# Shaping a nanobody against Glutaredoxin 2

The target is Glutaredoxin 2 from Actinomycetes: MKATLGITLIGRQGCHLCEEAQNILAGVIARFAAENPLIEYVIDDVDVDSDLELRDKYSDEVPVLLINGQQVAFLKFDADRIYSRLGDFAKN

The starting nanobody, numbered sequentially rather than by an antibody scheme: EVQLVESGGGLVQPGGSLRLSCAASGYTSSILSIGWYRQAPGKGREFVAAILLGLPNSYADSVKGRFTISRDNSKNTVYLQMNSLRAEDTAVYYCAAITYGGGFKRYWGQGTQVTVSS

Predicted complex (target, then binder):
């Protein structure tokens, strides 16, 4: 069985919280992907201002993290919680 | 392209020690992790240990306290010191790297055999 994790970070240029979230997420992905070599990863960074629909949905919440299309974190990221949620999605 | 070459495998008795080396070469932008994996016959490849950029080294529960991963930056080489070896450690050991410059990519070496047997 081969699980696929889609990981999407929605952010805005020049946003301090978004930069902090990106650093936290990079570390979590580095650890999780190293520890889980049989999972496929699709990782996207998305500018909230690049699409009207994204702006309408997420503009007040950036940074936003989606795993397999489901919002799992916004504004302030917690590395341990995100790591745990990656594990949850990998089991499904 | 990142190229990884493992060496140091062989036959060793239970309780013995062995040190694996992984020489990394090629043009790379950003390495998120470099580490060791193993695959026993009929099983999937499993994580053993990794050096993570900006984070403490990570180890599989089954090897904690027995295996140590380290890096020689001057030689661009990663080592796996394996102590207190057991029969269940028998596998082909692979070096792998994860990069994030120009997208997420994983690179594998060709592997080196470790056999722990009386």
């Amino acid at each position: 069985m081969k699980a696929t994790l889609g990981i999407t970070l929605i952010g805005r240029q020049g946003c301090h919280l978004c930069e902090e979230a990106q650093n936290i997420l990079a570390g979590v992905i580095a650890r999780f992907a190293a520890e889980n070599p049989l999972i496929e990863y699709v990782i996207d960074d998305v500018d909230v201002d690049s699409d009207l629909e994204l702006r309408d949905k997420y503009s007040d919440e950036v940074p936003v993290l989606l795993i397999n299309g489901q919002q799992v974190a916004f504004l302030k990221f917690d590395a341990d919680r995100i790591y745990s949620r990656l594990g949850d999605f990998a089991k499904n | 392209e990142v190229q990884l070459v493992e060496s140091g495998g062989g036959l060793v008795q239970p309780g013995g020690s062995l040190r694996l080396s992984c020489a990394a070469s090629g043009y790379t932008s950003s390495i998120l992790s470099i580490g060791w994996y193993r695959q026993a016959p009929g099983k999937g490849r499993e994580f053993v240990a990794a050096i993570l950029l900006g984070l403490p080294n990570s180890y599989a529960d089954s090897v904690k306290g027995r295996f140590t991963i380290s890096r020689d930056n001057s030689k661009n080489t990663v080592y796996l010191q394996m102590n207190s070896l057991r029969a269940e450690d028998t596998a082909v050991y692979y070096c792998a790297a994860i990069t994030y410059g120009g997208g997420f990519k994983r690179y594998w070496g060709q592997g080196t055999q470790v056999t722990v047997s009386s």

All structures and binding effects here are computed predictions, not measurements.

## 1. Position 50

With alanine 50 to aspartate in the binder's CDR2, is binding tightened or loosened? Greatly loosened, the prediction says. Ala50 only grazes the target's Ala34, and the aspartate candidate has no reliable pose. A charge beside that nonpolar side chain may lose water without gaining a partner. The starting design remains the parent, the best so far, on which each swap is made.

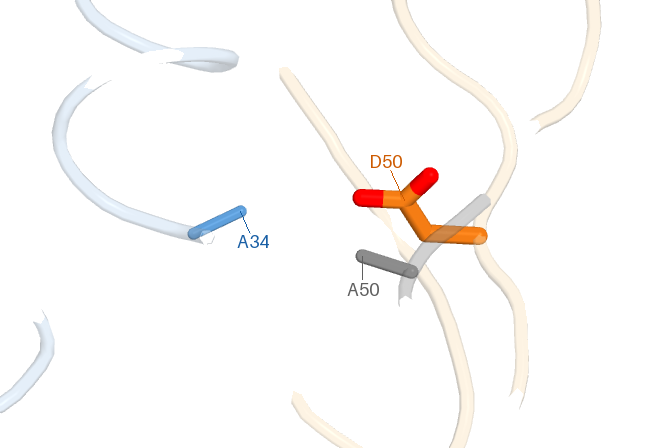
Alanine 50 to aspartate near target Ala34, with the old side chain gray, the new one orange and target residues blue. Throughout, dashed lines are the polar contacts of just the one model drawn; only those that persist from model to model count as bonds in the text.

## 2. Position 100

How would binding shift if CDR3 took on tyrosine 100 to phenylalanine? It is predicted to stay about level, so the parent stands. Tyr100 rests against the target's Ile43 and hydrogen-bonds to its Asp45, while phenylalanine holds no lasting contact. The tyrosine's contacts therefore seem to add little overall.

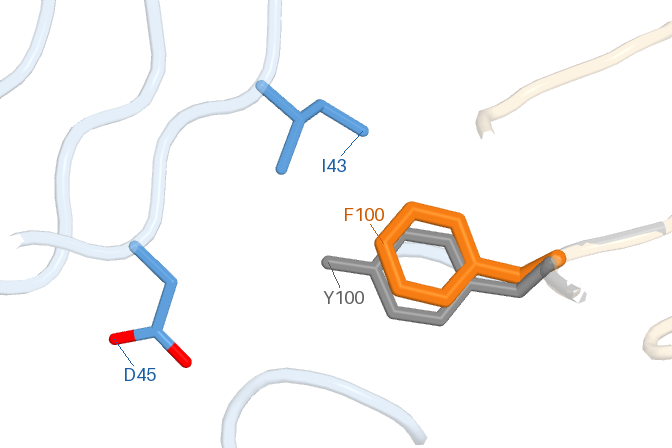
Tyrosine 100 to phenylalanine, with target Ile43 and Asp45.

## 3. Position 106

Does arginine 106 to leucine, in CDR3, reduce predicted binding? Yes, sharply. Arg106 hydrogen-bonds to the target's backbone at Ala33 and lies against its Pro37. A leucine side chain cannot donate that bond, which may be why this candidate cannot be placed with confidence.

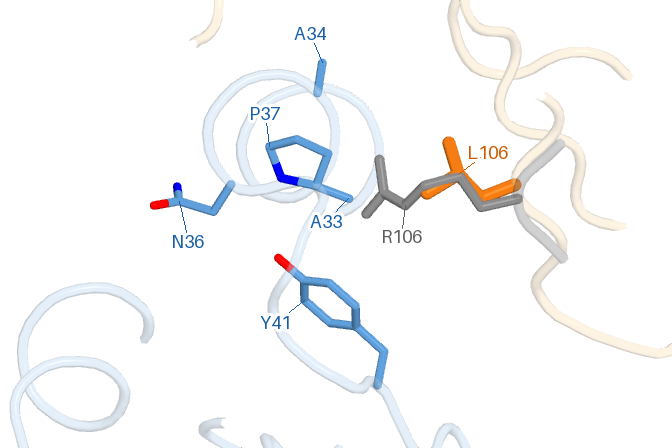
Arginine 106 to leucine, with target Ala33, Ala34 and Pro37.

## 4. Position 33

Would you expect serine 33 to leucine, in CDR1, to bind less or more avidly than the parent? Far less avidly, as modelled. Ser33 just brushes the target's Ala30 and Ala34, and with leucine no convincing pose emerges. There may be too little room against the helix.

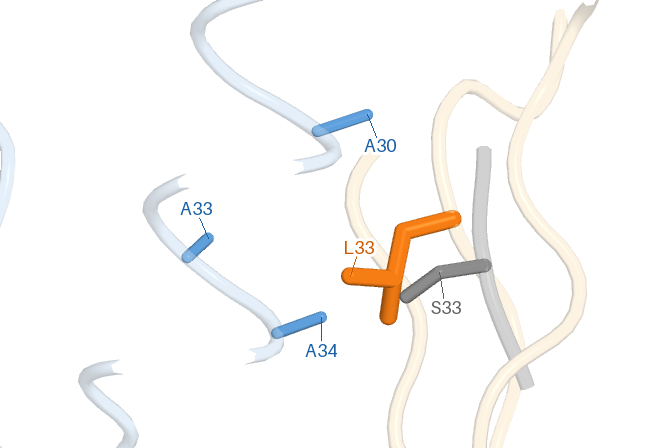
Serine 33 to leucine, with target Ala30, Ala33 and Ala34.

## 5. Position 58

What is the expected affinity change for serine 58 to tyrosine, in CDR2? A large decrease. Ser58 hydrogen-bonds to the target's Glu35, whereas the tyrosine candidate's placement is uncertain. Tyrosine also has a hydroxyl, but carries it on a bulky ring that probably overshoots the glutamate.

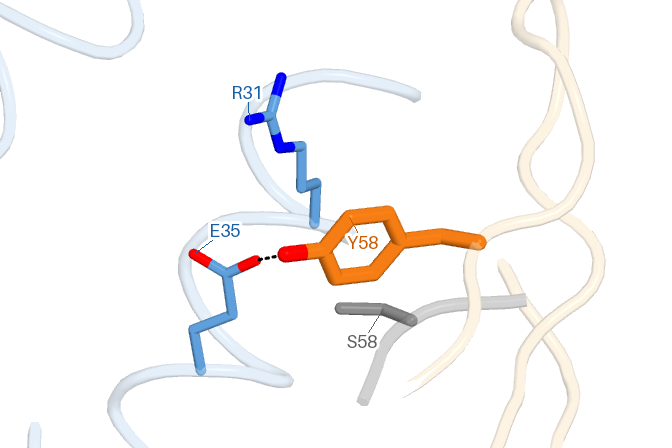
Serine 58 to tyrosine, with target Arg31 and Glu35.

## 6. Position 106

Does arginine 106 to phenylalanine improve binding? No, predicted binding is much worse. The parent's arginine bonds to the backbone of target Ala33, and without it the complex has no dependable arrangement. An aromatic ring can stack on proline, but having the target's Pro37 nearby is apparently not enough.

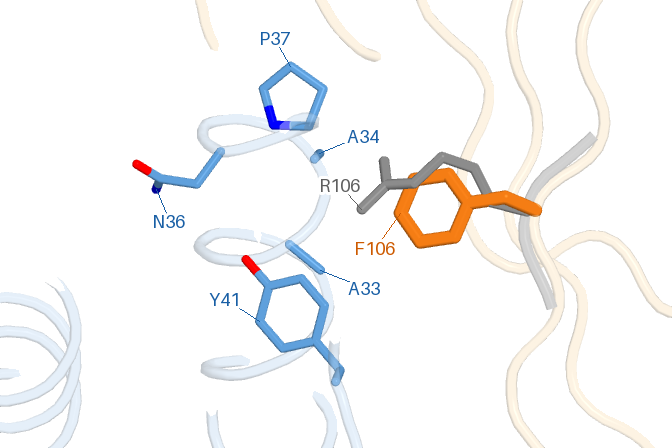
Arginine 106 to phenylalanine, laid onto the parent's pose, with target Ala33, Pro37 and Tyr41.

## 7. Position 33

With serine 33 to aspartate, is binding tightened or loosened? Much loosened, by the look of the prediction. Serine's light touch on target Ala30 and Ala34 gives way to an unresolved pose. Since leucine also fares badly, this spot seems to need something small, and charge may add a further penalty.

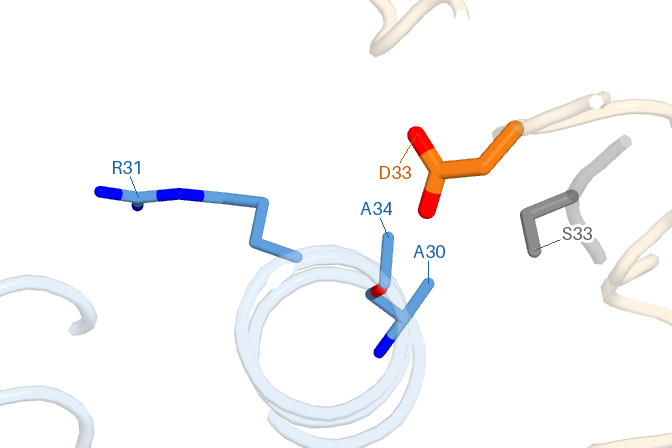
Serine 33 to aspartate, with target Ala30, Arg31 and Ala34.

## 8. Position 58

How would binding shift with serine 58 to arginine? It is expected to weaken. Serine's hydrogen bond to target Glu35 becomes a salt bridge, but the new arginine also presses against the target's Arg31. Repulsion between those positive charges, or simple bulk, may outweigh the bridge.

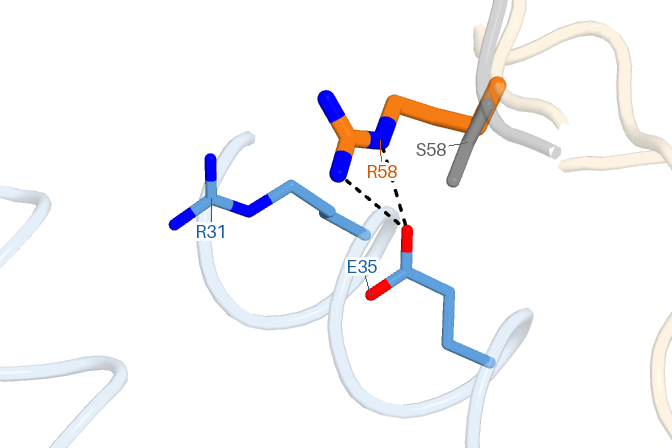
Serine 58 to arginine, with target Arg31 and Glu35.

## 9. Position 55

Does leucine 55 to isoleucine, in CDR2, reduce binding? Yes, the computed loss is large. Leu55 sits on the target's Gly27, while isoleucine meets its Arg31 instead. Glycine leaves an open patch on a helix, and a side chain that branches nearer its own backbone may fill that patch poorly.

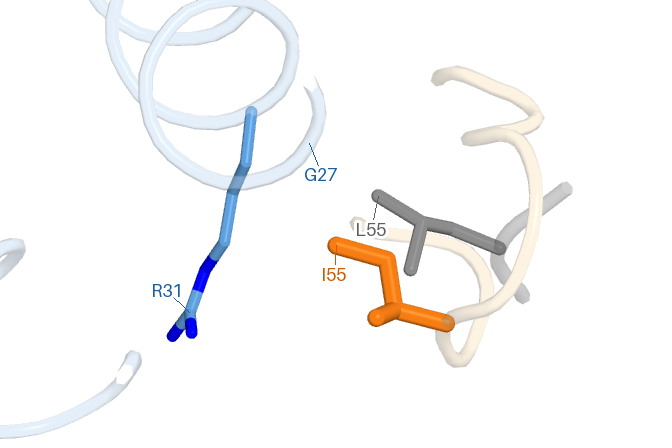
Leucine 55 to isoleucine, with target Gly27 and Arg31.

## 10. Position 100

Can you tell whether the tyrosine 100 to isoleucine candidate binds less or more avidly than the parent? More avidly, by prediction. Isoleucine gives up the hydrogen bond to target Asp45 but keeps the contact with target Ile43. A compact aliphatic side chain seems to suit this nonpolar spot better than either aromatic ring. This candidate becomes the parent.

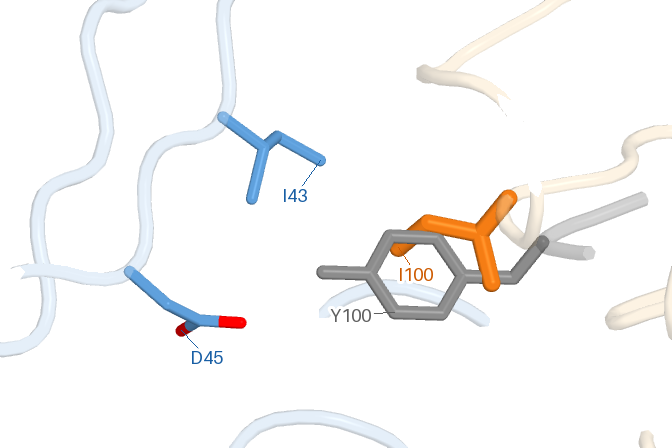
Tyrosine 100 to isoleucine, with target Ile43 and Asp45.

## 11. Position 106

What affinity change is expected for arginine 106 to tryptophan? A decrease. Tryptophan covers the target's Ala33 and Pro37 but lacks arginine's hydrogen bond to the Ala33 backbone. Its broad ring may repay only part of that loss.

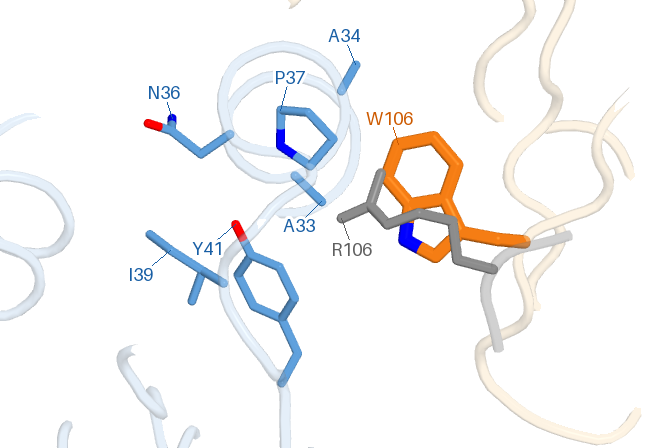
Arginine 106 to tryptophan, with target Ala33, Pro37 and Ile39.

## 12. Position 58

Does serine 58 to arginine improve binding now that the parent carries Ile100? No, modelled binding worsens again. As before, serine's hydrogen bond is traded for a salt bridge to target Glu35, close against the like charge of target Arg31. The CDR3 swap seems to leave that conflict untouched.

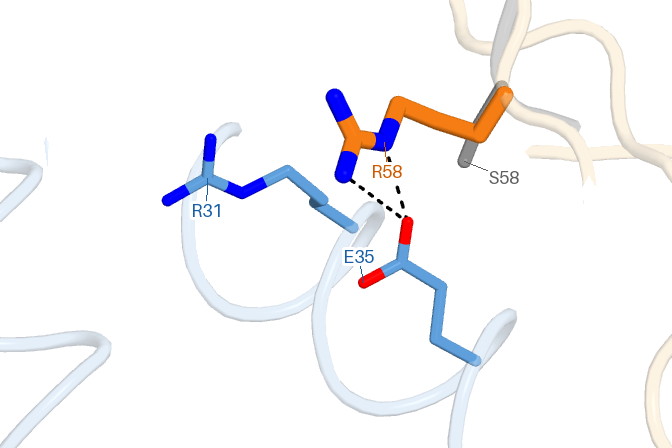
Serine 58 to arginine, again with target Arg31 and Glu35.

## 13. Position 32

With leucine 32 to asparagine, in CDR1, is binding tightened or loosened? Tightened, the calculation suggests. Leu32 leans on target Ala30, which asparagine only skims. Meanwhile the binder's Ile100 gains contact with target Ala26, Ile29 and Ala30, though its Trp108 leaves target Pro37. Removing leucine may let Ile100 settle against the helix. Asn32 joins Ile100 in the parent.

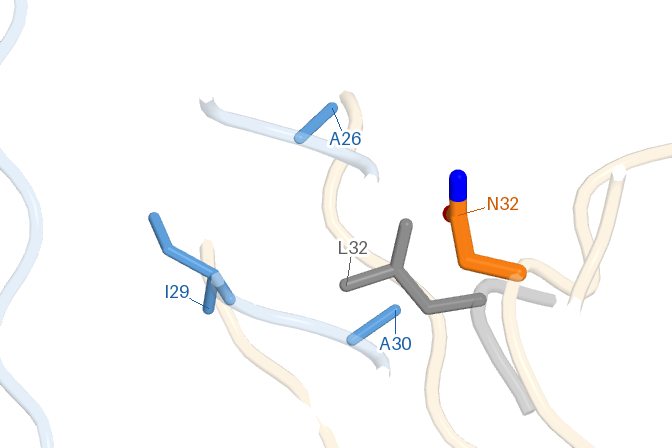
Leucine 32 to asparagine, with target Ala26, Ile29 and Ala30.

## 14. Position 58

How would binding shift if the binder took on serine 58 to lysine? It is predicted to weaken greatly. Lysine could in principle pair with serine's partner, target Glu35, but no trustworthy pose appears. Tyrosine, arginine and lysine all do worse, suggesting that serine's small size matters.

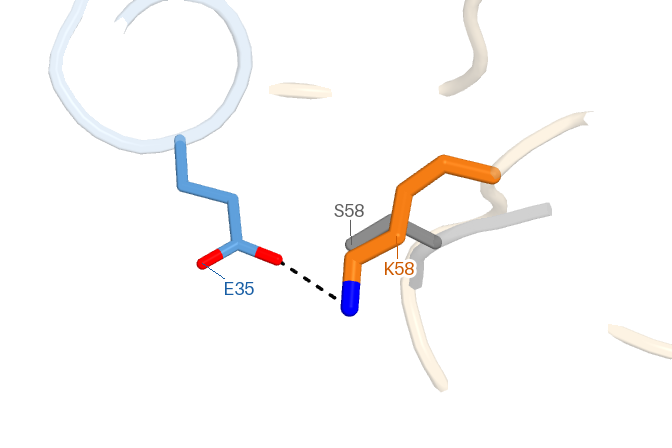
Serine 58 to lysine, with target Glu35.

## 15. Position 106

Does arginine 106 to methionine reduce predicted binding? Yes, by a lot. Methionine lies against target Ala30 and Ala33 without arginine's backbone bond, and the binder shifts. Its Tyr37 loses both a hydrogen bond to the target's Ala34 backbone and contact with Pro37, and its Leu52 leaves target Arg31. Binder Phe47, Leu55 and Ile98 pick up target Arg31, Ile24 and Ala30 respectively, apparently a poor exchange.

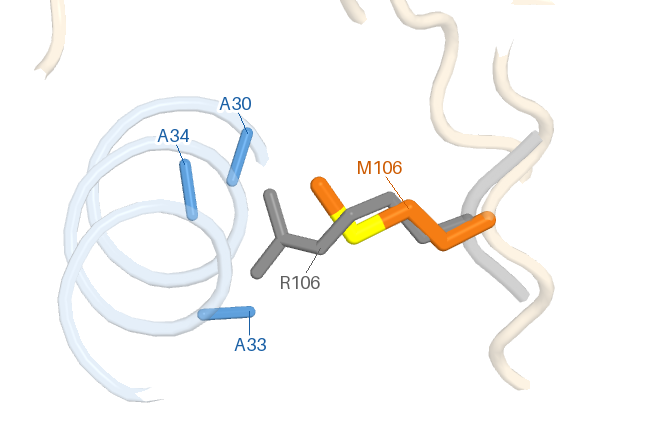
Arginine 106 to methionine, the old binder laid onto the new pose, with target Ala30, Ala33 and Ala34.

## 16. Position 106

Would you say the arginine 106 to threonine candidate binds less or more avidly than the parent? Much less avidly, as computed. Threonine loses the bond to target Ala33 and scarcely reaches Pro37. Binder Trp108 regains that proline, but Ile98 loses target Ala34, and Ile100 loses target Ala26 and Ile29. Arginine may thus help seat the rest of CDR3.

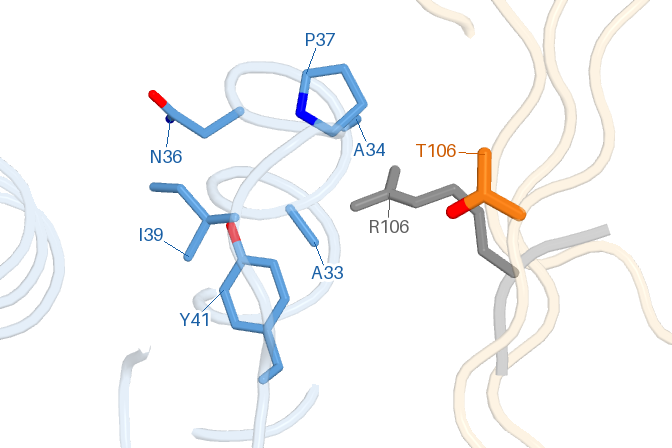
Arginine 106 to threonine, with target Ala33, Ala34 and Pro37.

## 17. Position 99

What is the expected affinity change for threonine 99 to valine, in CDR3? An increase, and the swap is kept. Neither side chain stays in touch with the target, so the contacts do not explain the gain. Trading a hydroxyl for a methyl might steady the loop between the binder's Ile98 and Ile100.

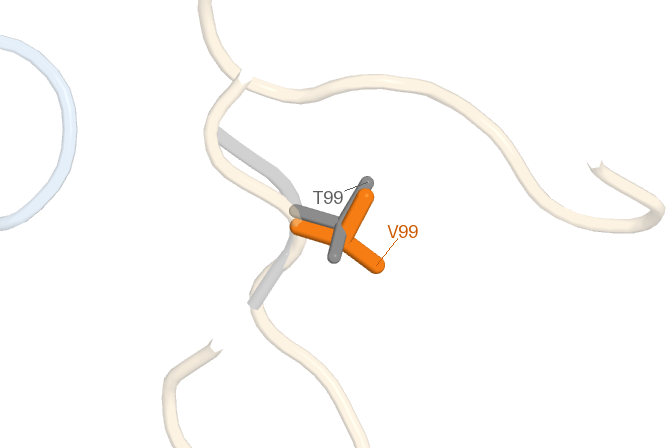
Threonine 99 to valine, with no target residue near enough to draw.

## What the target wants

The best design combines tyrosine 100 to isoleucine, leucine 32 to asparagine and threonine 99 to valine. It is predicted to bind far better than the start, through a confidently modelled interface.

Its sequence: EVQLVESGGGLVQPGGSLRLSCAASGYTSSINSIGWYRQAPGKGREFVAAILLGLPNSYADSVKGRFTISRDNSKNTVYLQMNSLRAEDTAVYYCAAIVIGGGFKRYWGQGTQVTVSS

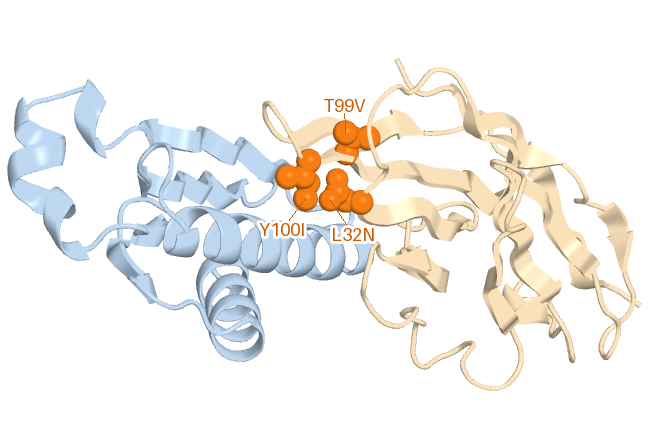
The final complex, target pale blue and binder pale orange, with side chains that differ from the start as orange spheres.

The predictions favor nonpolar cover over the target's alanine-rich helix and neighboring strand. Binder Ile98 meets target Ala33 and Ala34; binder Ile100 meets Ile29, Ala30 and Ile43; and binder Phe104 meets Ile29, Ala33, Tyr41 and Ile43. In CDR2, Leu52 and Leu55 cover target Arg31 and Gly27. In the framework, Phe47 rests on target Ala34 and Glu35, and Tyr37 and Trp108 on target Pro37.

They also favor hydrogen bonds from binder Arg106 and Tyr37 to the target's backbone at Ala33 and Ala34, and from the short Ser58 to target Glu35. Of all these contacting binder residues, only 55, 58, 100 and 106 are tested by swaps. Alongside them, asparagine is preferred to leucine at 32, and valine to threonine at 99.

In the binder, the predictions argue against replacing Arg106, enlarging Ser33 or Ser58, putting aspartate at 33 or 50, exchanging Leu55 for isoleucine, or bringing positive charge up against the target's Arg31.